How does a protein grip a surface crowded with positive charge? This site on a Klebsiella ProQ/FINO family protein is mostly helical, with arginines and lysines scattered among hydrophobic side chains. Our binder, a nanobody, has to contend with both. The structures are computed, and every effect on binding is a prediction drawn from them rather than a measurement.

Target: WPDFDKGKFRPMKVGIKEQVKAYIDAHPDCGMTFGQWVQAVRVVTGRIEYQRCVKEGEPRYGIHGEPAGVVSAREAEYARLRVARIKARLDAFRDAREKKQHDA

Starting nanobody: EVQLVESGGGLVQPGGSLRLSCAASGRIYYIYASGWYRQAPGKGRELVAGILSGGGRTGYADSVKGRFTISRDNAKNTLYLQMNSLRPEDTAVYYCAFEIEDDDDGPFYTYEYWGQGTLVTVSS

Predicted starting complex, target first:
């Protein structure tokens, strides 16, 4: 699953859930359930590094590496807002977590 | 569309307690994060307590640690803030916020939803 590999993140296509579900249904021996895939992608899309790659005009990709649309201006704005939210939460609790030592 | 409704604010004396509730309704596929924020008059909005996703646990601002407890009932999509040993400096409008995946069609986009706020006044 290239989108989960170490290295460079890339924007996922619109409708990637449907693509993955169809693939897993057709390949029951692929070693991944749809539920496992959903949990893994939520980790990936929750990373600031992923959201930073989602820029206007960048290609989106399906699970086979095929280009499948581009990031629109509206979609890039959502990614910028999500970067800001992730950063704000990390900053707001950093000192409290350091004092607690075991909050993580 | 997701809507958040806060309740439980009010006037309380120093040393008192209040329990805030925030009920989330609408199309909710996944809750990435949820938290309580507050804004005192003339001040910026600050994060008070959060339930952090991605393997994190609950977190608290230093000013409320040991006095406030955040919890969430996932079956009801309801966030709570138990506020004990209240002080005048806790006086603020309290807001809940959820970061939610609310659309099954997108590439796992999330949106931040905010409640209308509930006033907590701690005064003698």
């Amino acid at each position: 699953w290239p989108d989960f590999d170490k290295g460079k993140f890339r924007p996922m296509k619109v409708g990637i859930k449907e693509q993955v579900k169809a693939y897993i249904d057709a390949h029951p021996d692929c070693g991944m359930t749809f539920g496992q895939w959903v949990q893994a992608v939520r980790v990936v899309t929750g990373r600031i590094e992923y959201q930073r790659c989602v820029k206007e005009g960048e290609p989106r990709y399906g699970i086979h590496g095929e280009p499948a649309g581009v990031v629109s201006a509206r979609e890039a704005e959502y990614a910028r807002l999500r970067v800001a939210r992730i950063k704000a939460r990390l900053d707001a609790f950093r000192d409290a977590r350091e004092k607690k030592q075991h909050d993580a | 569309e997701v809507q958040l409704v806060e309740s439980g604010g009010g006037l309380v004396q120093p040393g008192g307690s209040l329990r805030l509730s925030c009920a989330a309704s609408g199309r909710i596929y996944y809750i990435y994060a949820s938290g309580w924020y507050r804004q005192a008059p003339g001040k910026g909005r600050e994060l008070v307590a959060g339930i952090l996703s991605g393997g994190g646990r609950t977190g608290y601002a230093d000013s409320v640690k040991g006095r406030f407890t955040i919890s969430r009932d996932n079956a009801k999509n309801t966030l709570y803030l138990q506020m004990n040993s209240l002080r005048p400096e806790d006086t603020a409008v309290y807001y809940c916020a959820f970061e939610i995946e609310d659309d099954d069609d997108g590439p796992f986009y999330t949106y931040e939803y905010w409640g209308q706020g509930t006033l907590v006044t701690v005064s003698s």

Numbering runs sequentially along each chain, without an antibody scheme. Every substitution is in the binder, and each trial is compared with the working design, the best so far.

## Trial 1: T110Y

In CDR3, T110 hydrogen-bonds to the target's R82 and rests against it. Does T110Y loosen the predicted hold?

Yes, the hold is reduced. No reliable pose emerges, so the new contacts are unknown, but a tyrosine ring may be too bulky here.

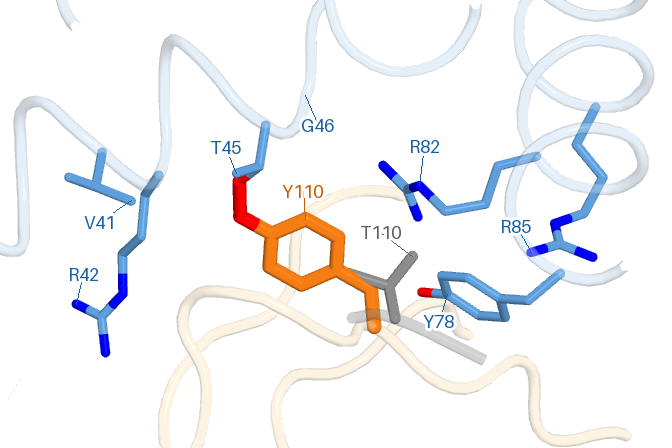
T110Y near the target's Y78, R82 and R85, with the old side chain gray, the new one orange and target residues blue. Throughout, dashed lines are the polar contacts of just the one model drawn; the description keeps to bonds found in a majority of the models.

## Trial 2: G59A and Y111F

G59 in CDR2 grazes the target's F93, and Y111 in CDR3 lies against its Y78. Do G59A and Y111F together improve predicted binding?

No, it stays about the same. The added methyl of A59 meets F93, while F111 leaves Y78 and only brushes the target's R85. Gain and loss may cancel, and we keep the starting design.

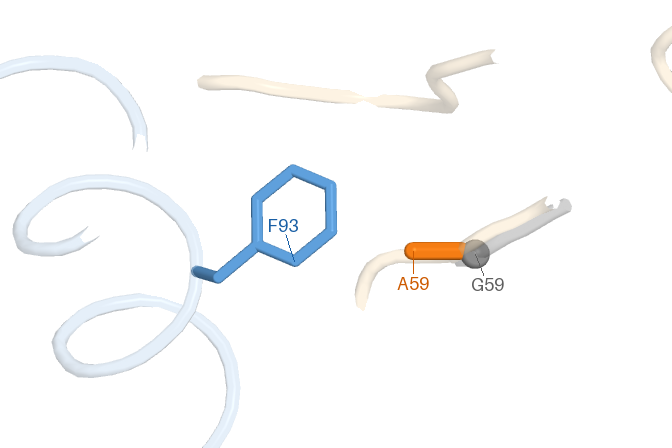
G59A beside the target's F93, with the old binder laid onto the new pose.

## Trial 3: P107D

P107 in CDR3 sits against the target's M12. Is the P107D variant predicted to bind more strongly?

Yes, it appears to, and it becomes the working design. D107 touches the target's V14 and hydrogen-bonds to the backbone of G15, despite the like charge of E18 nearby. A small polar residue probably suits this exposed backbone better than a rigid proline does.

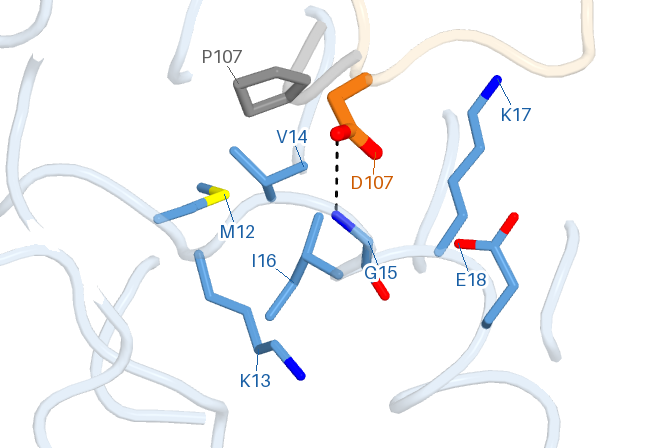
P107D beside the target's M12, V14, G15 and E18.

## Trial 4: G54I and Y111E

Neither G54 in CDR2 nor Y111 now has a steady target contact. Where do G54I and Y111E together put the prediction: stronger, weaker or unchanged?

Stronger, and both carry forward. I54 settles against the target's R42 and V43, and E111 forms a salt bridge with its R85. Added hydrophobic contact and an opposite charge could each help, but we cannot divide the credit.

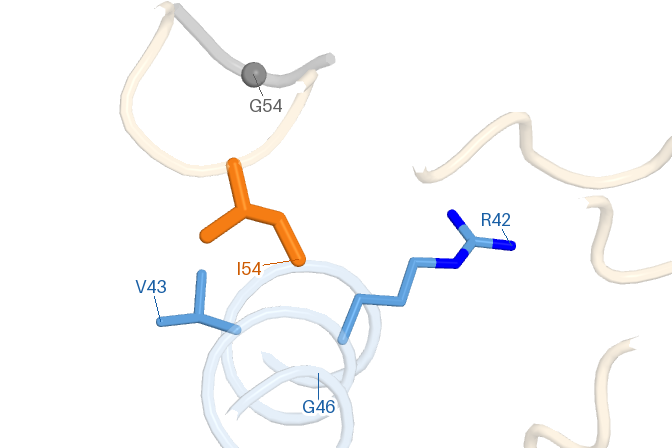
G54I by the target's R42, V43 and G46, with the old binder laid onto the new pose.

## Trial 5: D107S

D107 hydrogen-bonds to the backbone of the target's G15 and lies near its E18. Does D107S reduce the modelled hold?

No, the hold is essentially unaffected, and aspartate stays. S107 has no steady contact, so that hydrogen bond seems dispensable. Perhaps relief from E18's repulsion offsets it, or perhaps the earlier gain came partly from removing proline.

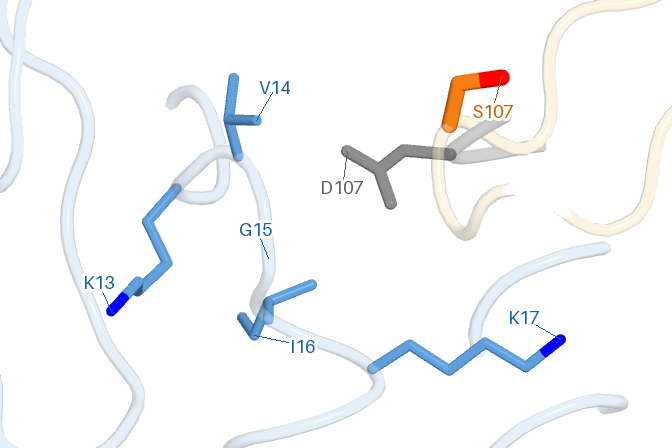
D107S beside the target's stretch from K13 to K17.

## Trial 6: R57W and G106Y

R57 in CDR2 sits near the like-charged R97 of the target, while G106 in CDR3 has no lasting partner. Should we expect better binding from R57W with G106Y?

No, predicted binding is worse. W57 lies against R97, and Y106 skims the target's R74. Elsewhere the binder's E101 loses its salt bridge to K17, but D107S lost that too without apparent cost, so the cause is unclear.

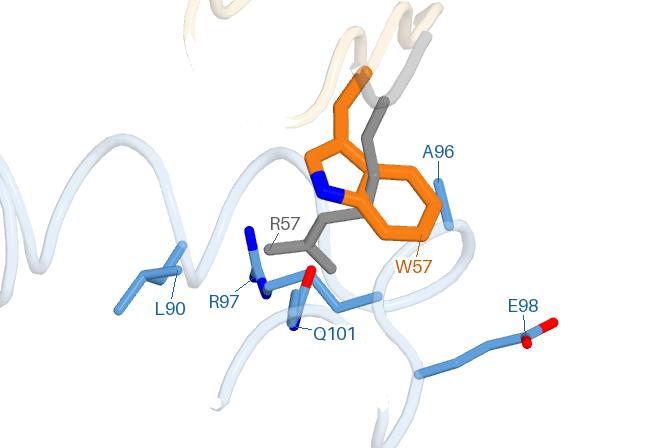
R57W near the target's A96, R97 and E98.

## Trial 7: R57W and Y109E

R57 still faces the target's R97, and Y109 in CDR3 leans on its Y78. Is R57W with Y109E predicted to bind more strongly?

No, it appears comparable, and neither is kept. W57 again meets R97, while E109 stays against Y78 and pairs with the target's R74. Losses elsewhere, including T110's packing against R82, may balance these gains.

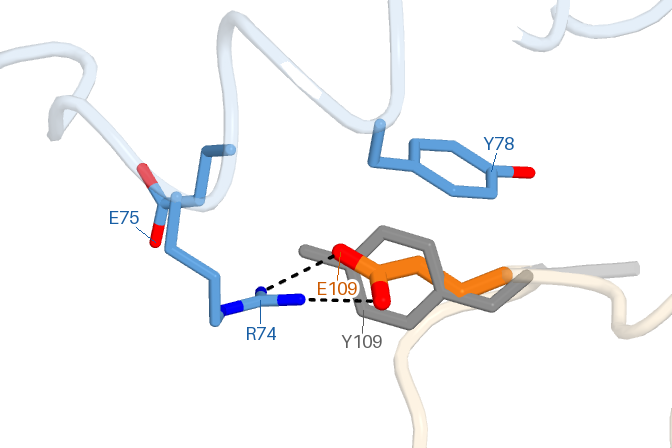
Y109E among the target's R74, E75 and Y78.

## Trial 8: Y32I and D103R

Y32 in CDR1 rests on the target's R42, and D103 in CDR3 just reaches its K17. Do Y32I and D103R make the predicted binder stronger, weaker or no different?

Far weaker, and the pose shifts. I32 leaves R42 and only grazes the target's R82, while R103 finds no steady partner. Losing a flat ring against arginine could hurt, as could adding positive charge near a lysine.

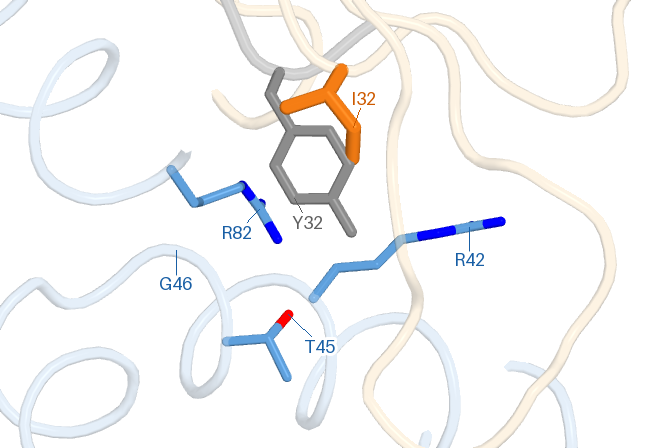
Y32I among the target's R42, T45, G46 and R82.

## Trial 9: D105Y and Y109E

D105 in CDR3 has no stable contact, and Y109 touches the target's Y78. Does combining D105Y with Y109E reduce the computed hold?

Yes, it does. Y105 gains no partner, E109 keeps Y78 without bridging to R74, and the binder's framework L47 loses the target's F93. These changes do not clearly identify which substitution is responsible.

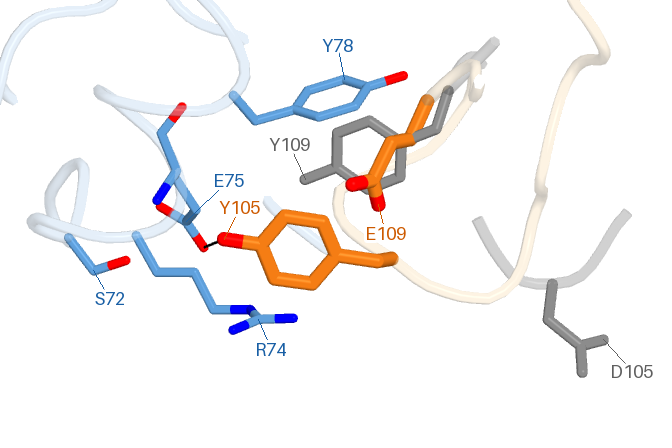
Y109E and D105Y, shown with the target's S72, R74, E75 and Y78.

## Trial 10: R57W and E112D

R57 remains near the target's R97, and E112 in CDR3 lies along its R85. Do R57W and E112D improve predicted binding?

No, it stays about level, and we keep neither. W57 makes no steady contact this time, while D112 adds a salt bridge to R85. Since the binder's E111 already pairs with that arginine, another acid may add little.

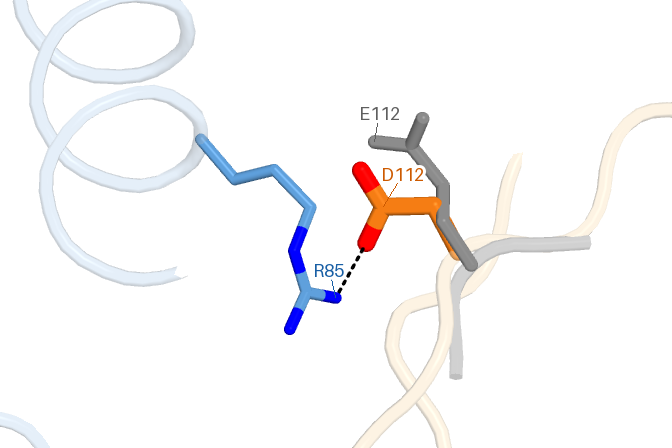
E112D beside the target's R85.

## Trial 11: L52S and D107P

L52 in CDR2 nestles against the target's R89 and F93, and D107 bonds to its G15 backbone. Is L52S with D107P predicted to bind more strongly?

No, it appears to bind far more weakly, with no dependable pose. Serine gives up most of leucine's hydrophobic surface, and proline reverses an earlier gain. Both plausibly contribute.

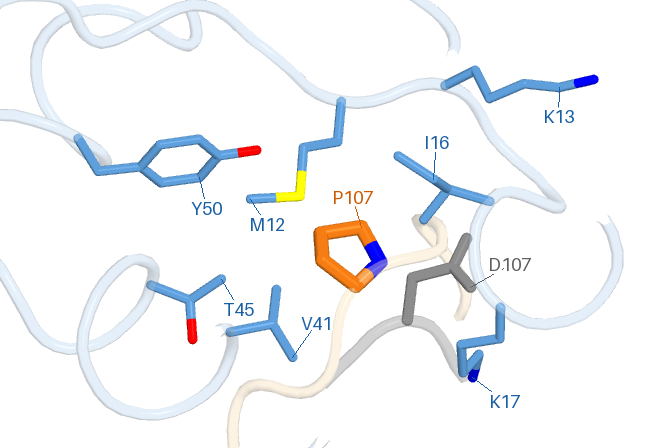
D107P shown with the target's M12, K13, I16 and K17.

## Trial 12: I54L and F108T

I54 touches the target's R42 and V43, while F108 in CDR3 sits among its K17, W37, V38, V41 and R42. Is the prediction for I54L with F108T stronger, weaker or unchanged?

Far weaker, and the complex has no trustworthy pose. Threonine is probably too small and polar to replace a ring in that hydrophobic hollow, although the altered branching at position 54 may also matter.

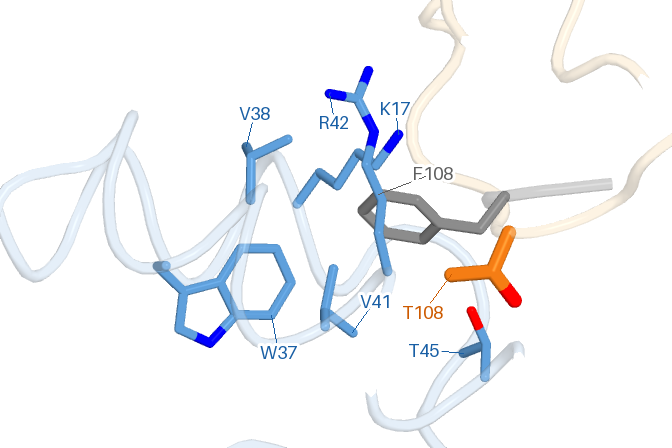
F108T among the target's K17, W37, V38, V41 and R42.

## Trial 13: Y32W

Y32 lies against the target's R42. Does Y32W reduce the predicted hold?

Yes, the hold is reduced. W32 keeps R42 and reaches the target's G46 and R82, but the binder's E101 and D104 lose their salt bridges to K17, and L47 loses F93. The larger ring may nudge the binder out of place, so more local contact need not help.

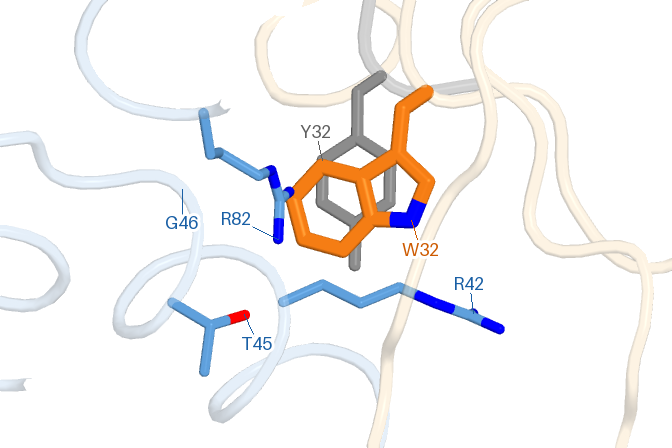
Y32W among the target's R42, T45, G46 and R82.

## Trial 14: Y29F and E99D

Y29 in CDR1 brushes the target's R42, and E99 in CDR3 forms salt bridges with its R82 and R89. Do Y29F and E99D make modelled binding better?

No, it becomes far worse, and no convincing pose remains. Aspartate keeps the charge but is a carbon shorter, so it may fail to span the arginines. We cannot exclude a role for Y29's lost hydroxyl.

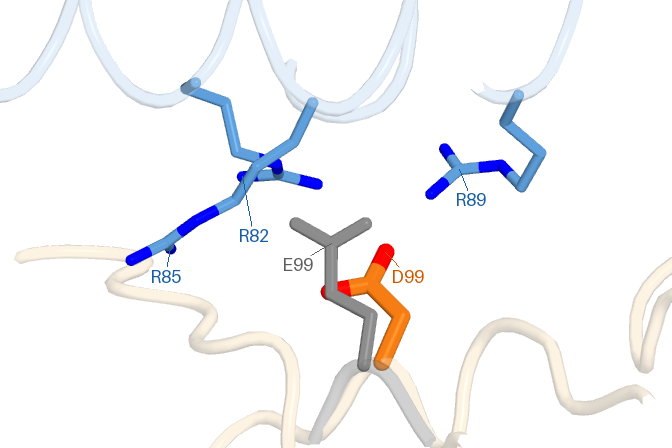
E99D by the target's R82, R85 and R89, with the variant laid onto the earlier design's pose.

## Trial 15: Y32I and D107Q

Y32 covers the target's R42, and D107 bonds to its G15 backbone. Is Y32I with D107Q predicted to bind more strongly?

No, it appears far weaker, without a reliable pose. Both pairs containing Y32I fall steeply, which casts suspicion on losing the ring. Glutamine may also be too long for position 107.

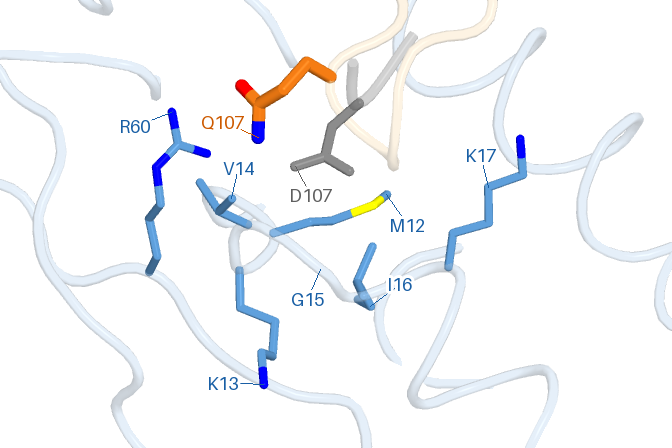
D107Q near the target's stretch from M12 to K17, and R60.

## Trial 16: D105Y and G106Y

Neither D105 nor G106 holds a steady target contact. With D105Y and G106Y together, is predicted binding stronger, weaker or the same?

Stronger, and both are kept. Both rings rest on the target's V14, and Y106 also packs against its E75 and hydrogen-bonds to it. The binder's D107 now bonds to the backbone of I16 and K17, although D104 releases K17. Each tyrosine appeared earlier in a losing pair, so they may need each other to reseat the loop.

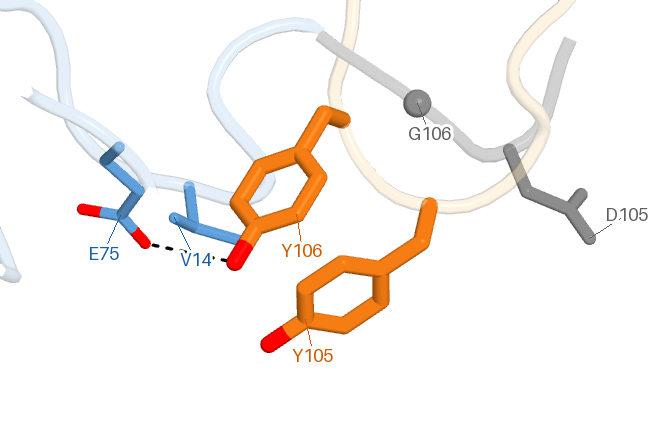
G106Y and D105Y beside the target's V14 and E75.

## What the target wants

The best design carries G54I, D105Y, G106Y, P107D and Y111E. It is predicted to bind far better than the start, with moderate confidence in its modelled interface.

Final nanobody: EVQLVESGGGLVQPGGSLRLSCAASGRIYYIYASGWYRQAPGKGRELVAGILSIGGRTGYADSVKGRFTISRDNAKNTLYLQMNSLRPEDTAVYYCAFEIEDDDYYDFYTEEYWGQGTLVTVSS

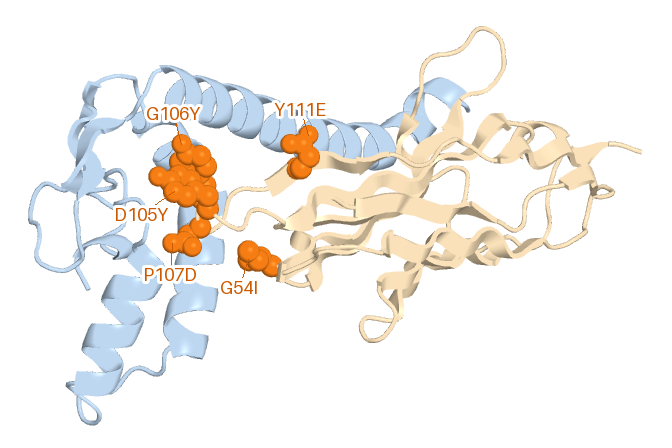
The whole final complex, with the target pale blue, the binder pale orange and side chains that differ from the start as orange spheres.

The predictions favor acids that reach the target's basic residues: E99 for R82, R85 and R89, E101 for K17 and R42, and E111 for R85. They also favor hydrophobic contact: F108 in the hollow by the target's W37 and V41, L52 on its F93, and I54 on its R42 and V43. Tyrosine suits binder position 32, against the target's R42, and positions 105 and 106 together, over its V14. Position 107 seems to need a small polar side chain, either aspartate or serine.

They argue against enlarging the binder's T110 or Y32. Shrinking Y32, L52, E99 or F108, or putting arginine at 103, also looks risky, though that evidence comes only from paired substitutions. Above all, the predictions favor a new contact only when the rest of the interface can accommodate it.